The target is a PARP catalytic domain-containing protein from Paenibacillus, possibly just one domain of it. Its binding site combines exposed hydrophobic side chains, serines and acidic residues, spread over helices, strands and loops.

Target sequence: MNWYHGTSKTNKEMILKTRFHTSLGIWGDGVYFSSSRDGASLFGGSIIQAHIPAAEMKHIDFKCWEVEHPNEETWPEMVKEFNCKAIAIHYPSGEIELCVFDPDVIRQINLSVTEGG

The starting design is an 81-residue minibinder with three helices: MEKRLLREMLETLTSAQKKIAEVSSLSDEEKREIFLRLIDSLGKEFSKADTDDKEEVDFAILVMKEMKDRVIRKIKFQKNN

Here is the predicted structure of the unmutated complex.
């Protein structure tokens, strides 16, 4: 399955020269991906396509999670209890958000088309 | 089962995000605020769409809400970084 990371042109160039860097987000410190290009483009027009092994992922149903854990500030510590290298969050629309805690599991980085309008 | 309305919405948002990102005179915060207002405007425009497929409209609204919430969450964490 392909995963898409949307970022700035400058940041994409830096990632391709070095490696992915984690950043703090709602699920904790990780590298964030979307299951769709359109979802990734919300966060930046420069897209990096990657492969992450499915066995490294723990899956979360967002609708159920949100009901059980209404305080977003607790989410990073709660997902750490899974002791997993990545979490995949399934939204009701079918979009999946992936947070990769260990960038070393990101195996393949493909240059996706970065369309200038 | 075609999802023309959703496809049109996503194409509009994607194109707008690319154009907003290119405006160097705008701060990142200004770009995000403009994008959030665009999502709201598209939600209103698409809810007025003359279509018999209420399921498609409801799904498009669901997708827009998810997108808006994810952008808002990113804004919260960028202010702290």
């Amino acid at each position: 399955m392909n995963w898409y990371h949307g970022t700035s042109k400058t940041n994409k160039e830096m990632i391709l020269k070095t490696r992915f860097h984690t950043s703090l987000g709602i699920w904790g410190d990780g590298v964030y991906f979307s299951s769709s290009r359109d979802g990734a483009s919300l966060f930046g027009g420069s897209i990096i396509q990657a492969h992450i092994p499915a066995a490294e992922m723990k899956h979360i149903d967002f609708k159920c999670w949100e009901v059980e854990h209404p305080n977003e500030e607790t989410w990073p510590e709660m997902v750490k209890e899974f002791n997993c290298k990545a979490i995949a969050i399934h939204y009701p629309s079918g979009e999946i958000e992936l947070c990769v805690f260990d960038p070393d599991v990101i195996r393949q980085i493909n240059l996706s088309v970065t369309e200038g309008g | 089962m075609e999802k023309r309305l959703l496809r049109e919405m996503l194409e509009t948002l994607t194109s707008a995000q690319k154009k907003i990102a290119e405006v160097s005179s705008l701060s990142d915060e200004e770009k995000r605020e403009i994008f959030l207002r665009l999502i709201d405007s598209l939600g209103k425009e698409f809810s007025k769409a003359d279509t018999d497929d209420k399921e498609e409209v409801d799904f498009a609204i669901l997708v827009m809400k998810e997108m808006k919430d994810r952008v808002i969450r990113k804004i919260k964490f960028q202010k702290n970084n």

Binder helix 1 meets target D38 and S41, and helix 2 touches target L42. Helix 3 makes most of the interface, running from target P92 and S93, past F43 and E95, to the target's L24–I26 loop and E72. All structures here, and all verdicts on whether binding rises, falls or holds, are computed rather than measured. Each step makes substitutions in the running best, initially the starting design, and is compared with it.

Q: Does Q17W/R70P hurt the binder's predicted binding?

A: Yes, it hurts. Binder Q17 in helix 1 only grazes the target, but R70 in helix 3 hydrogen-bonds to target S34, rests against F43 and Y91, and forms a salt bridge with E95. The variant cannot be placed reliably on the target. Proline lacks arginine's charge and tends to break helices, a plausible cause, though the tryptophan may contribute.

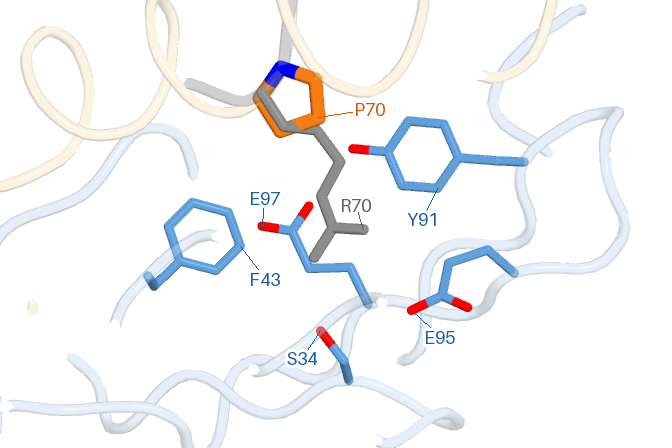
R70P is overlaid on the earlier pose, with the old side chain gray, the new one orange, and target S34, F43, Y91 and E95 blue. Throughout, dashed lines are the polar contacts of just the one model drawn; the text follows the consensus of the predictions, so the two can differ.

Q: Is the E66Y/M67D variant worth synthesizing if my goal is tighter binding?

A: No, it is predicted to bind worse. In helix 3, binder E66 lies against target Y91 and hydrogen-bonds to the side chain and backbone of S93, while binder M67 contacts target L42. No dependable pose emerges for the variant. Tyrosine may fail to reproduce those hydrogen bonds, and aspartate would put a charge beside a hydrophobic residue.

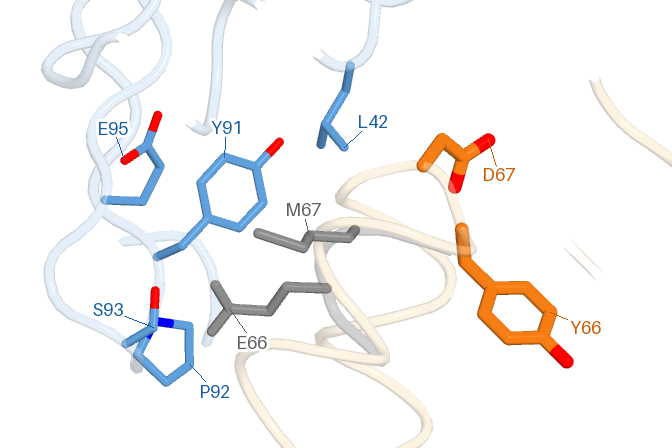
E66Y/M67D is overlaid on the earlier pose near target L42, Y91 and S93.

Q: If R70F/K76F were adopted, would it be worth keeping for binding purposes?

A: No, predicted binding declines, and the binder's placement becomes uncertain. Both helix 3 residues originally form salt bridges, R70 with target E95 and K76 with target E72. Phenylalanine can make neither, which suggests that aromatic bulk is a poor trade for positive charge along this acidic surface.

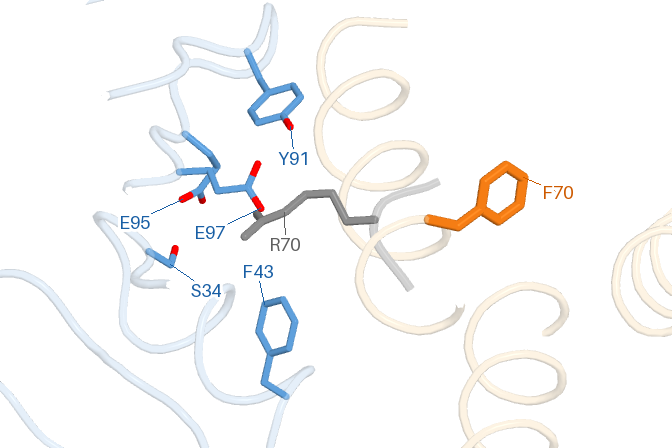
R70F is shown with target S34, F43, Y91, E95 and E97.

Q: Does E66N/K74I hurt binding?

A: Yes, the prediction is weaker binding, with no trustworthy pose. Asparagine is shorter than binder E66 and may not reach target S93. Branched isoleucine may also fit target F43 less well than the long, flexible chain of binder K74. The two effects cannot be separated.

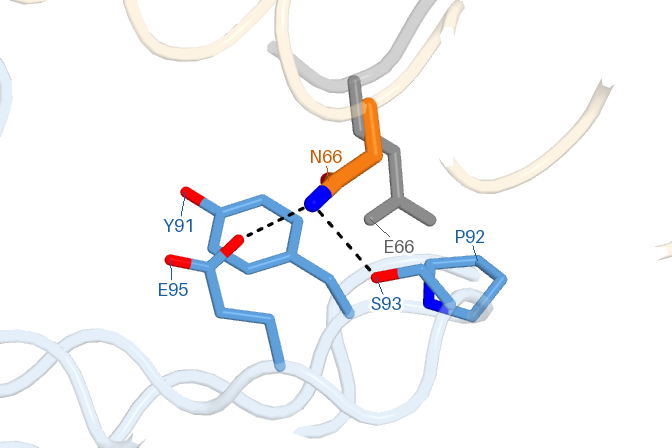
E66N is shown with target Y91, P92, S93 and E95.

Q: Is M67F/R70Y worth synthesizing for tighter binding?

A: No, it is expected to bind worse. Rigid rings replace binder M67, beside target L42, and binder R70, beside target F43, and the new contacts cannot be established. Although rings might suit these hydrophobic neighbors, tyrosine cannot supply the salt bridge to target E95, which may be part of the cost.

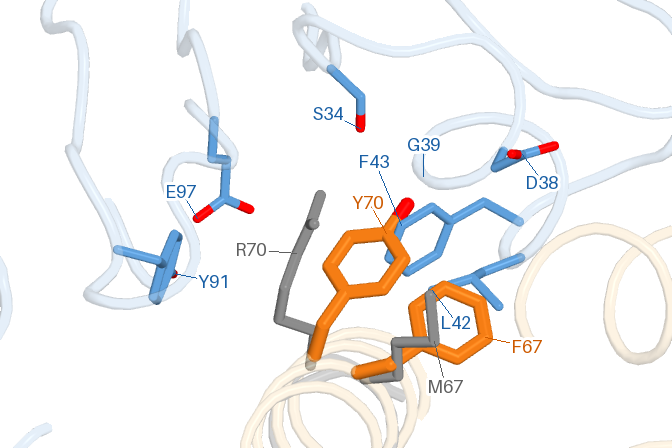
M67F/R70Y is overlaid on the earlier pose near target S34, L42, F43 and Y91.

Q: If E22Y/R70I were adopted, would it be worth keeping?

A: No, computed binding declines. Binder E22 in helix 1 only brushes target G116, whereas binder R70 has polar bonds to target S34 and E95 that isoleucine cannot form. That makes R70I the likelier cause, although the variant yields no reliable complex to inspect.

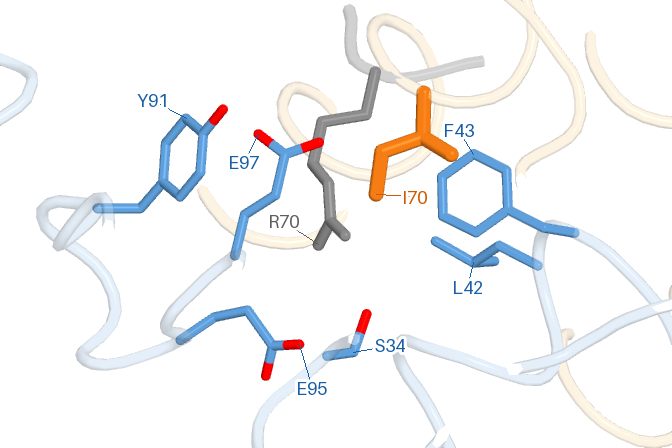
R70I is overlaid on the earlier pose near target S34, F43, Y91 and E95.

Q: Does A21D/F77Y hurt binding?

A: No, it is predicted to help, and this becomes the running best. In helix 1, binder A21 has no lasting contact, while aspartate there lightly touches target T7, S8, K9, G45 and S46. In helix 3, tyrosine keeps the phenylalanine's packing against target L24, G25 and I26. Attraction between the aspartate and target K9 could contribute, but this step does not isolate either substitution.

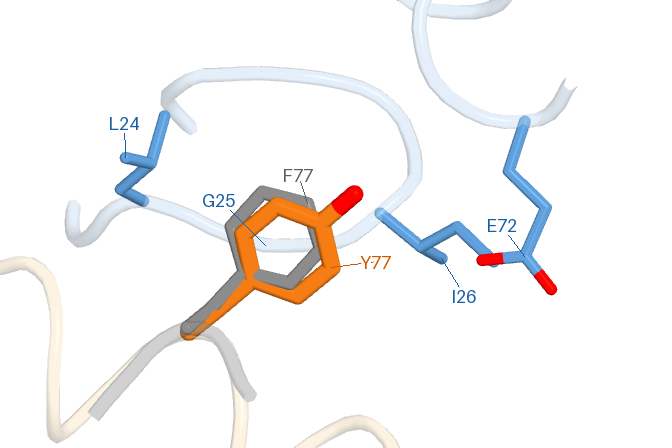
F77Y is shown with target L24, G25, I26 and E72.

Q: Is the R70Y/V71I variant worth synthesizing if I want tighter binding?

A: No, it is predicted to bind far worse, and it has no well-defined position on the target. Tyrosine gives up binder R70's charge pairing with target E95. Next door, binder V71 sits against target L42, where isoleucine adds a little bulk. The arginine's loss is the more drastic change and the stronger suspect.

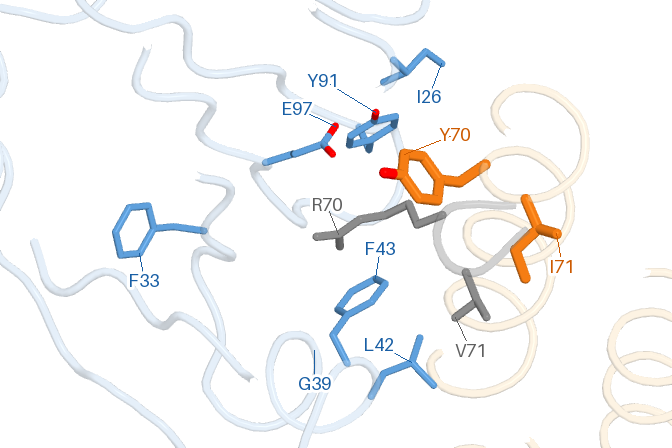
R70Y/V71I is shown with target L42, F43, Y91 and E97.

Q: If F35I/A60V were adopted, would it be worth keeping for binding?

A: Yes, predicted binding improves, and both substitutions are carried forward. In helix 2, binder I35 only skims target L42, against which F35 was packed. Binder position 60 in helix 3 makes no stable contact either way. Elsewhere, binder D21 gains a hydrogen bond to the target G45 backbone, while binder R70 loses its packing against target Y91. The helices may settle differently, since the substituted residues' own contacts do not explain the gain.

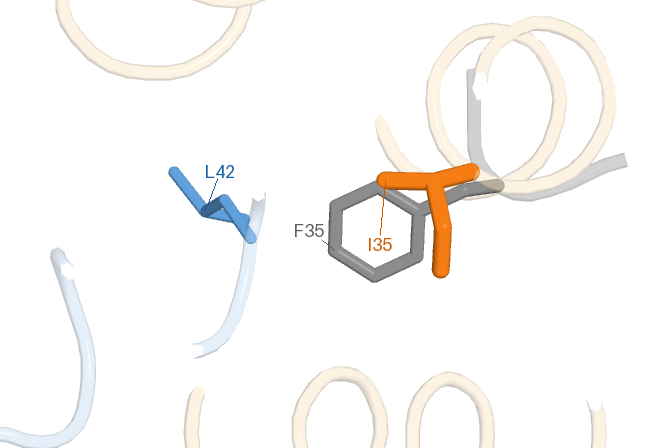
F35I is shown with target L42.

Q: Does F59A/V63F hurt binding?

A: Yes, modelled binding weakens. In helix 3, alanine loses binder F59's contact with target S93. Binder V63 is only in light contact with that serine, and its replacement lies against target E95, perhaps a poor partner for a nonpolar ring. Binder L13 and M67 gain packing, but binder T14 loses its hydrogen bond to target D38.

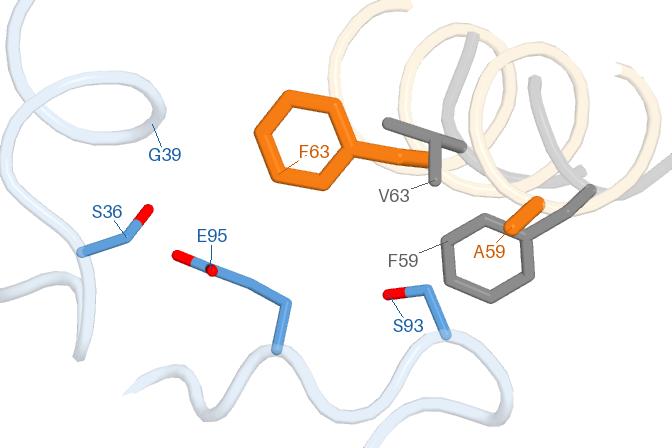
F59A/V63F is shown with target S36, G39, S93 and E95.

Q: Is R70V/Y77Q worth synthesizing for tighter binding?

A: No, much weaker binding is predicted, without a credible pose. In the running best, binder R70 forms salt bridges with target E95 and E97, which short, neutral valine cannot do. Glutamine also removes the ring that binder Y77 lays on the target's L24–I26 loop, so helix 3 probably loses support in both places.

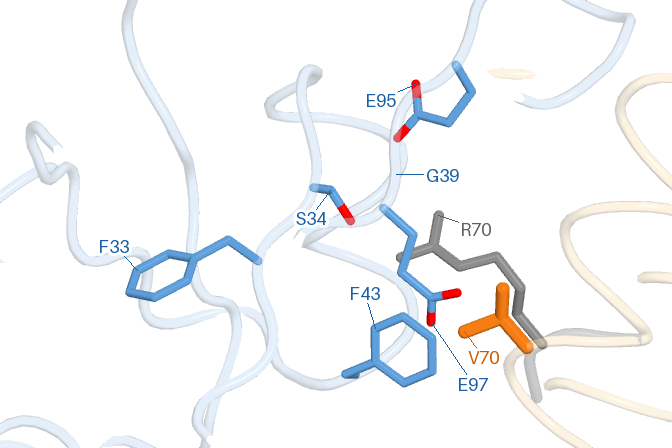
R70V is overlaid on the earlier pose near target S34, F43, E95 and E97.

Q: If Q17W/E66K were adopted, would it be worth keeping?

A: No, predicted binding falls sharply, and the bound arrangement is unresolved. Binder Q17 now rests against target G44, where tryptophan may be too large. Lysine reverses the charge of binder E66 and cannot accept hydrogen bonds from target S93 as glutamate can. Either could account for the drop.

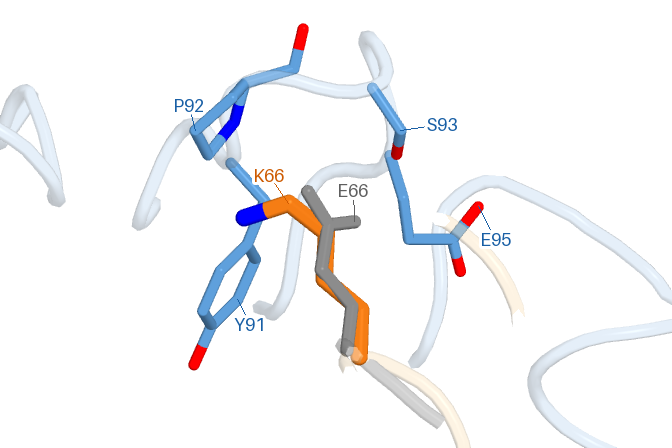
E66K is overlaid on the earlier pose near target Y91, P92, S93 and E95.

Q: Does E66L/R70M hurt binding?

A: Yes, it is predicted to hurt badly, leaving no convincing pose. Leucine and methionine offer nonpolar surface, but cannot replace binder E66's hydrogen bonds to target S93 or binder R70's polar links to target S34, E95 and E97. Hydrophobic contact alone appears insufficient in this stretch of helix 3.

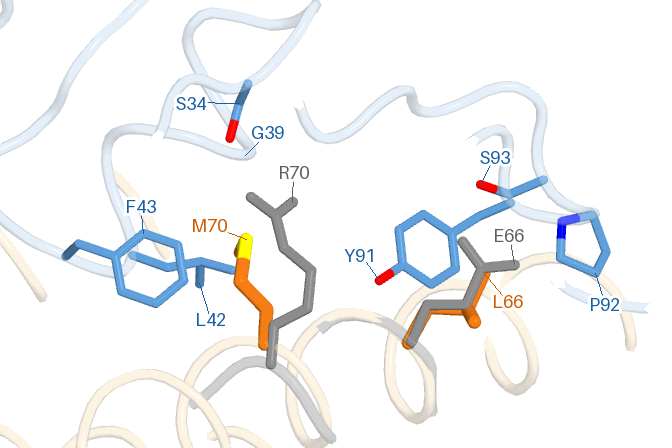
E66L/R70M is overlaid on the earlier pose near target S34, F43, Y91 and S93.

Q: Is the F59Y/Y77F variant worth synthesizing if tighter binding is the goal?

A: No, it is expected to bind worse. Binder Y59 stays against target S93 and adds a hydrogen bond to its backbone. Binder F77 keeps the contacts with target L24, G25 and I26, and binder R70 regains packing against target Y91. These contacts do not explain the decline, a reminder that an added hydrogen bond need not improve a design.

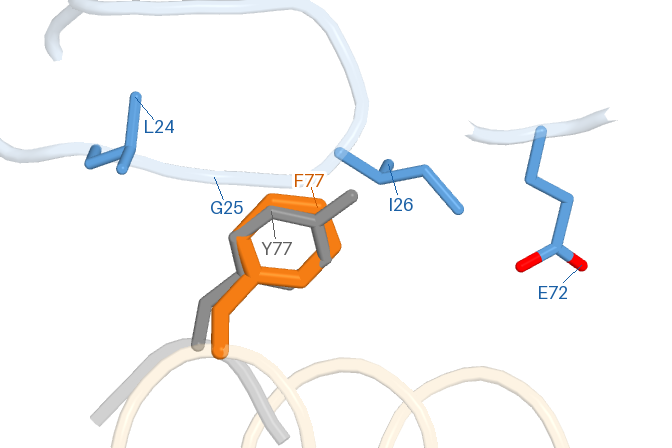
Y77F is shown with target L24, G25, I26 and E72.

Q: If L10M/K76P were adopted, would it be worth keeping for binding purposes?

A: No, computed binding declines steeply. In helix 1, methionine contacts target D38 as binder L10 does. Proline, however, removes binder K76's salt bridge with target E72 and may distort the end of helix 3, making it the likelier cause. Among other shifts, binder V71 moves from target L42 to F43, and binder T14 loses its hydrogen bond to target D38.

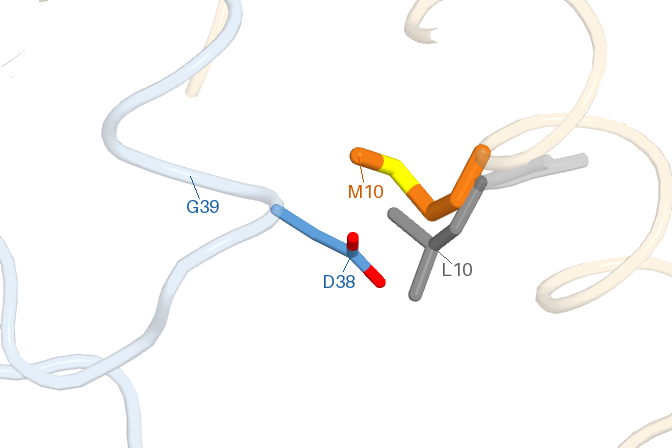
L10M is shown with target D38 and G39.

Q: Does L10S/D21K hurt binding?

A: Yes, predicted binding suffers. Serine at binder position 10 trades packing against target D38 for a hydrogen bond. Lysine loses binder D21's bond to the target G45 backbone and merely brushes target S46 and E115. Binder Q17 shifts from target G44 to hydrogen-bond with S41, while binder T14 loses its bond to target D38. The new helix 1 contacts apparently fail to make up for the old.

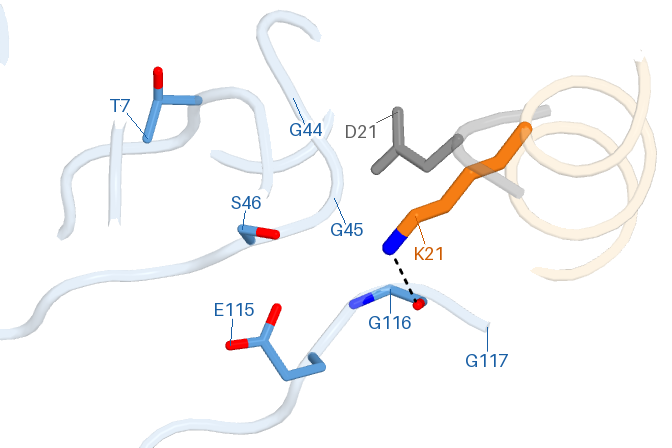
D21K is shown with target T7, G44, G45, S46 and E115.

Q: Is L38V/Q78G worth synthesizing for tighter binding?

A: Yes, it is predicted to bind better, and it becomes the running best. Binder position 38 in helix 2 has no steady target contact before or after. Just past helix 3, binder Q78 also has none, while glycine lightly touches target L24. Binder Y77 gives up packing against target L24 and gains a hydrogen bond to target E72. Glycine's flexibility may permit this adjustment, though the valine could also act indirectly.

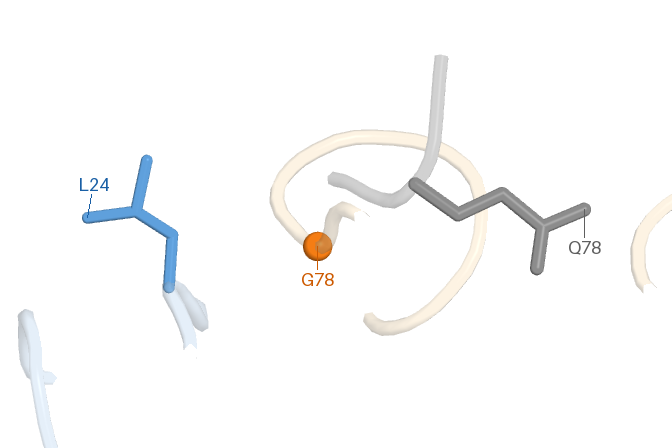
Q78G is shown with target L24.

Q: If G43T/F59Y were adopted, would it be worth keeping?

A: No, modelled binding declines. Binder position 43 in helix 2 makes no lasting target contact with either residue. Binder Y59 again keeps its packing and adds a hydrogen bond to the target S93 backbone, so the contacts leave the loss unexplained. Stripping water from the hydroxyl might cost more than that bond returns, but F59Y has not been tested alone.

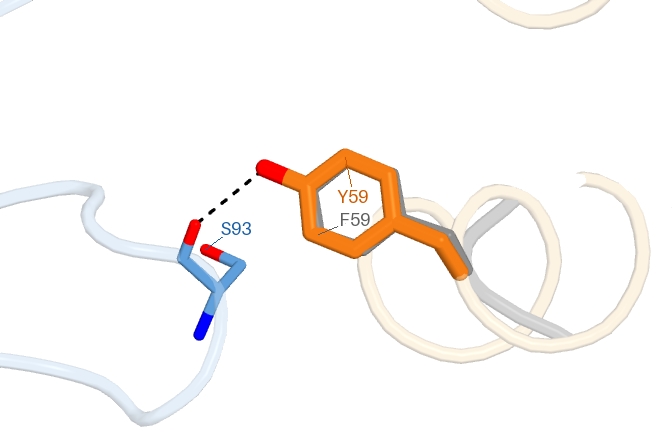
F59Y is shown with target S93.

Q: Does R70H/K79L hurt binding?

A: Yes, weaker binding is predicted. Histidine lies against target Y91 and E97 and hydrogen-bonds to E95, but lacks binder R70's salt bridges and its contacts with target S34 and F43. In the binder's tail, leucine loses K79's faint contact with target L24. Binder Q17 and I35 gain packing against target L42, yet binder T14 loses its bond to target S41. Binder E66 also ends up near target E95, suggesting a repulsion that arginine's charge would otherwise offset.

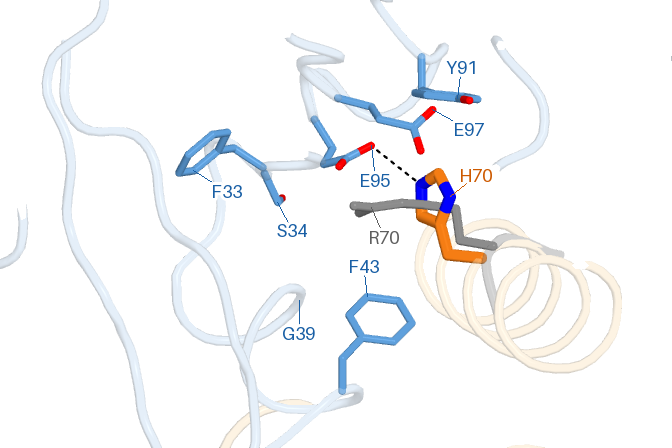
R70H is shown with target S34, F43, Y91, E95 and E97.

The best design overall comes from step 17 and carries A21D/F35I/L38V/A60V/F77Y/Q78G. It is predicted to bind far better than the start, with a confidently modelled interface.

Final sequence: MEKRLLREMLETLTSAQKKIDEVSSLSDEEKREIILRVIDSLGKEFSKADTDDKEEVDFVILVMKEMKDRVIRKIKYGKNN

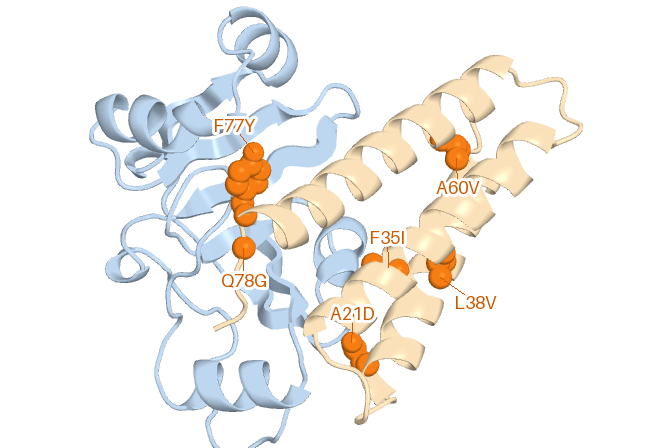
The final complex shows the target in pale blue and the binder in pale orange, with side chains that differ from the start as orange spheres.

The predictions favor a binder whose helix 3 matches the target's polar groups. Binder R70 offers a long, positive side chain to target S34, E95 and E97, binder E66 offers a carboxylate to target S93, and binder R73 and K76 pair with target E72. Nonpolar packing surrounds these bonds: binder F59 and L62 by target P92 and S93, binder M67 and V71 on target L42, and the chain of binder K74 on target F43. Binder position 77 suits an aromatic ring against target G25 and I26, with tyrosine also reaching target E72.

On helix 1, the favored design keeps binder L10 against target D38, binder T14 bonded to target D38 and S41, binder Q17 against target S41 and G44, and binder D21 bonded to the target G45 backbone. Its gains come from paired substitutions at the edge of the interface or away from it, so none earns sole credit.

The predictions argue against replacing binder R70 or E66, since every variant that does so fares worse. With the same caution about paired changes, they also disfavor proline in helix 3, lysine at binder position 21, and alanine or tyrosine in place of binder F59.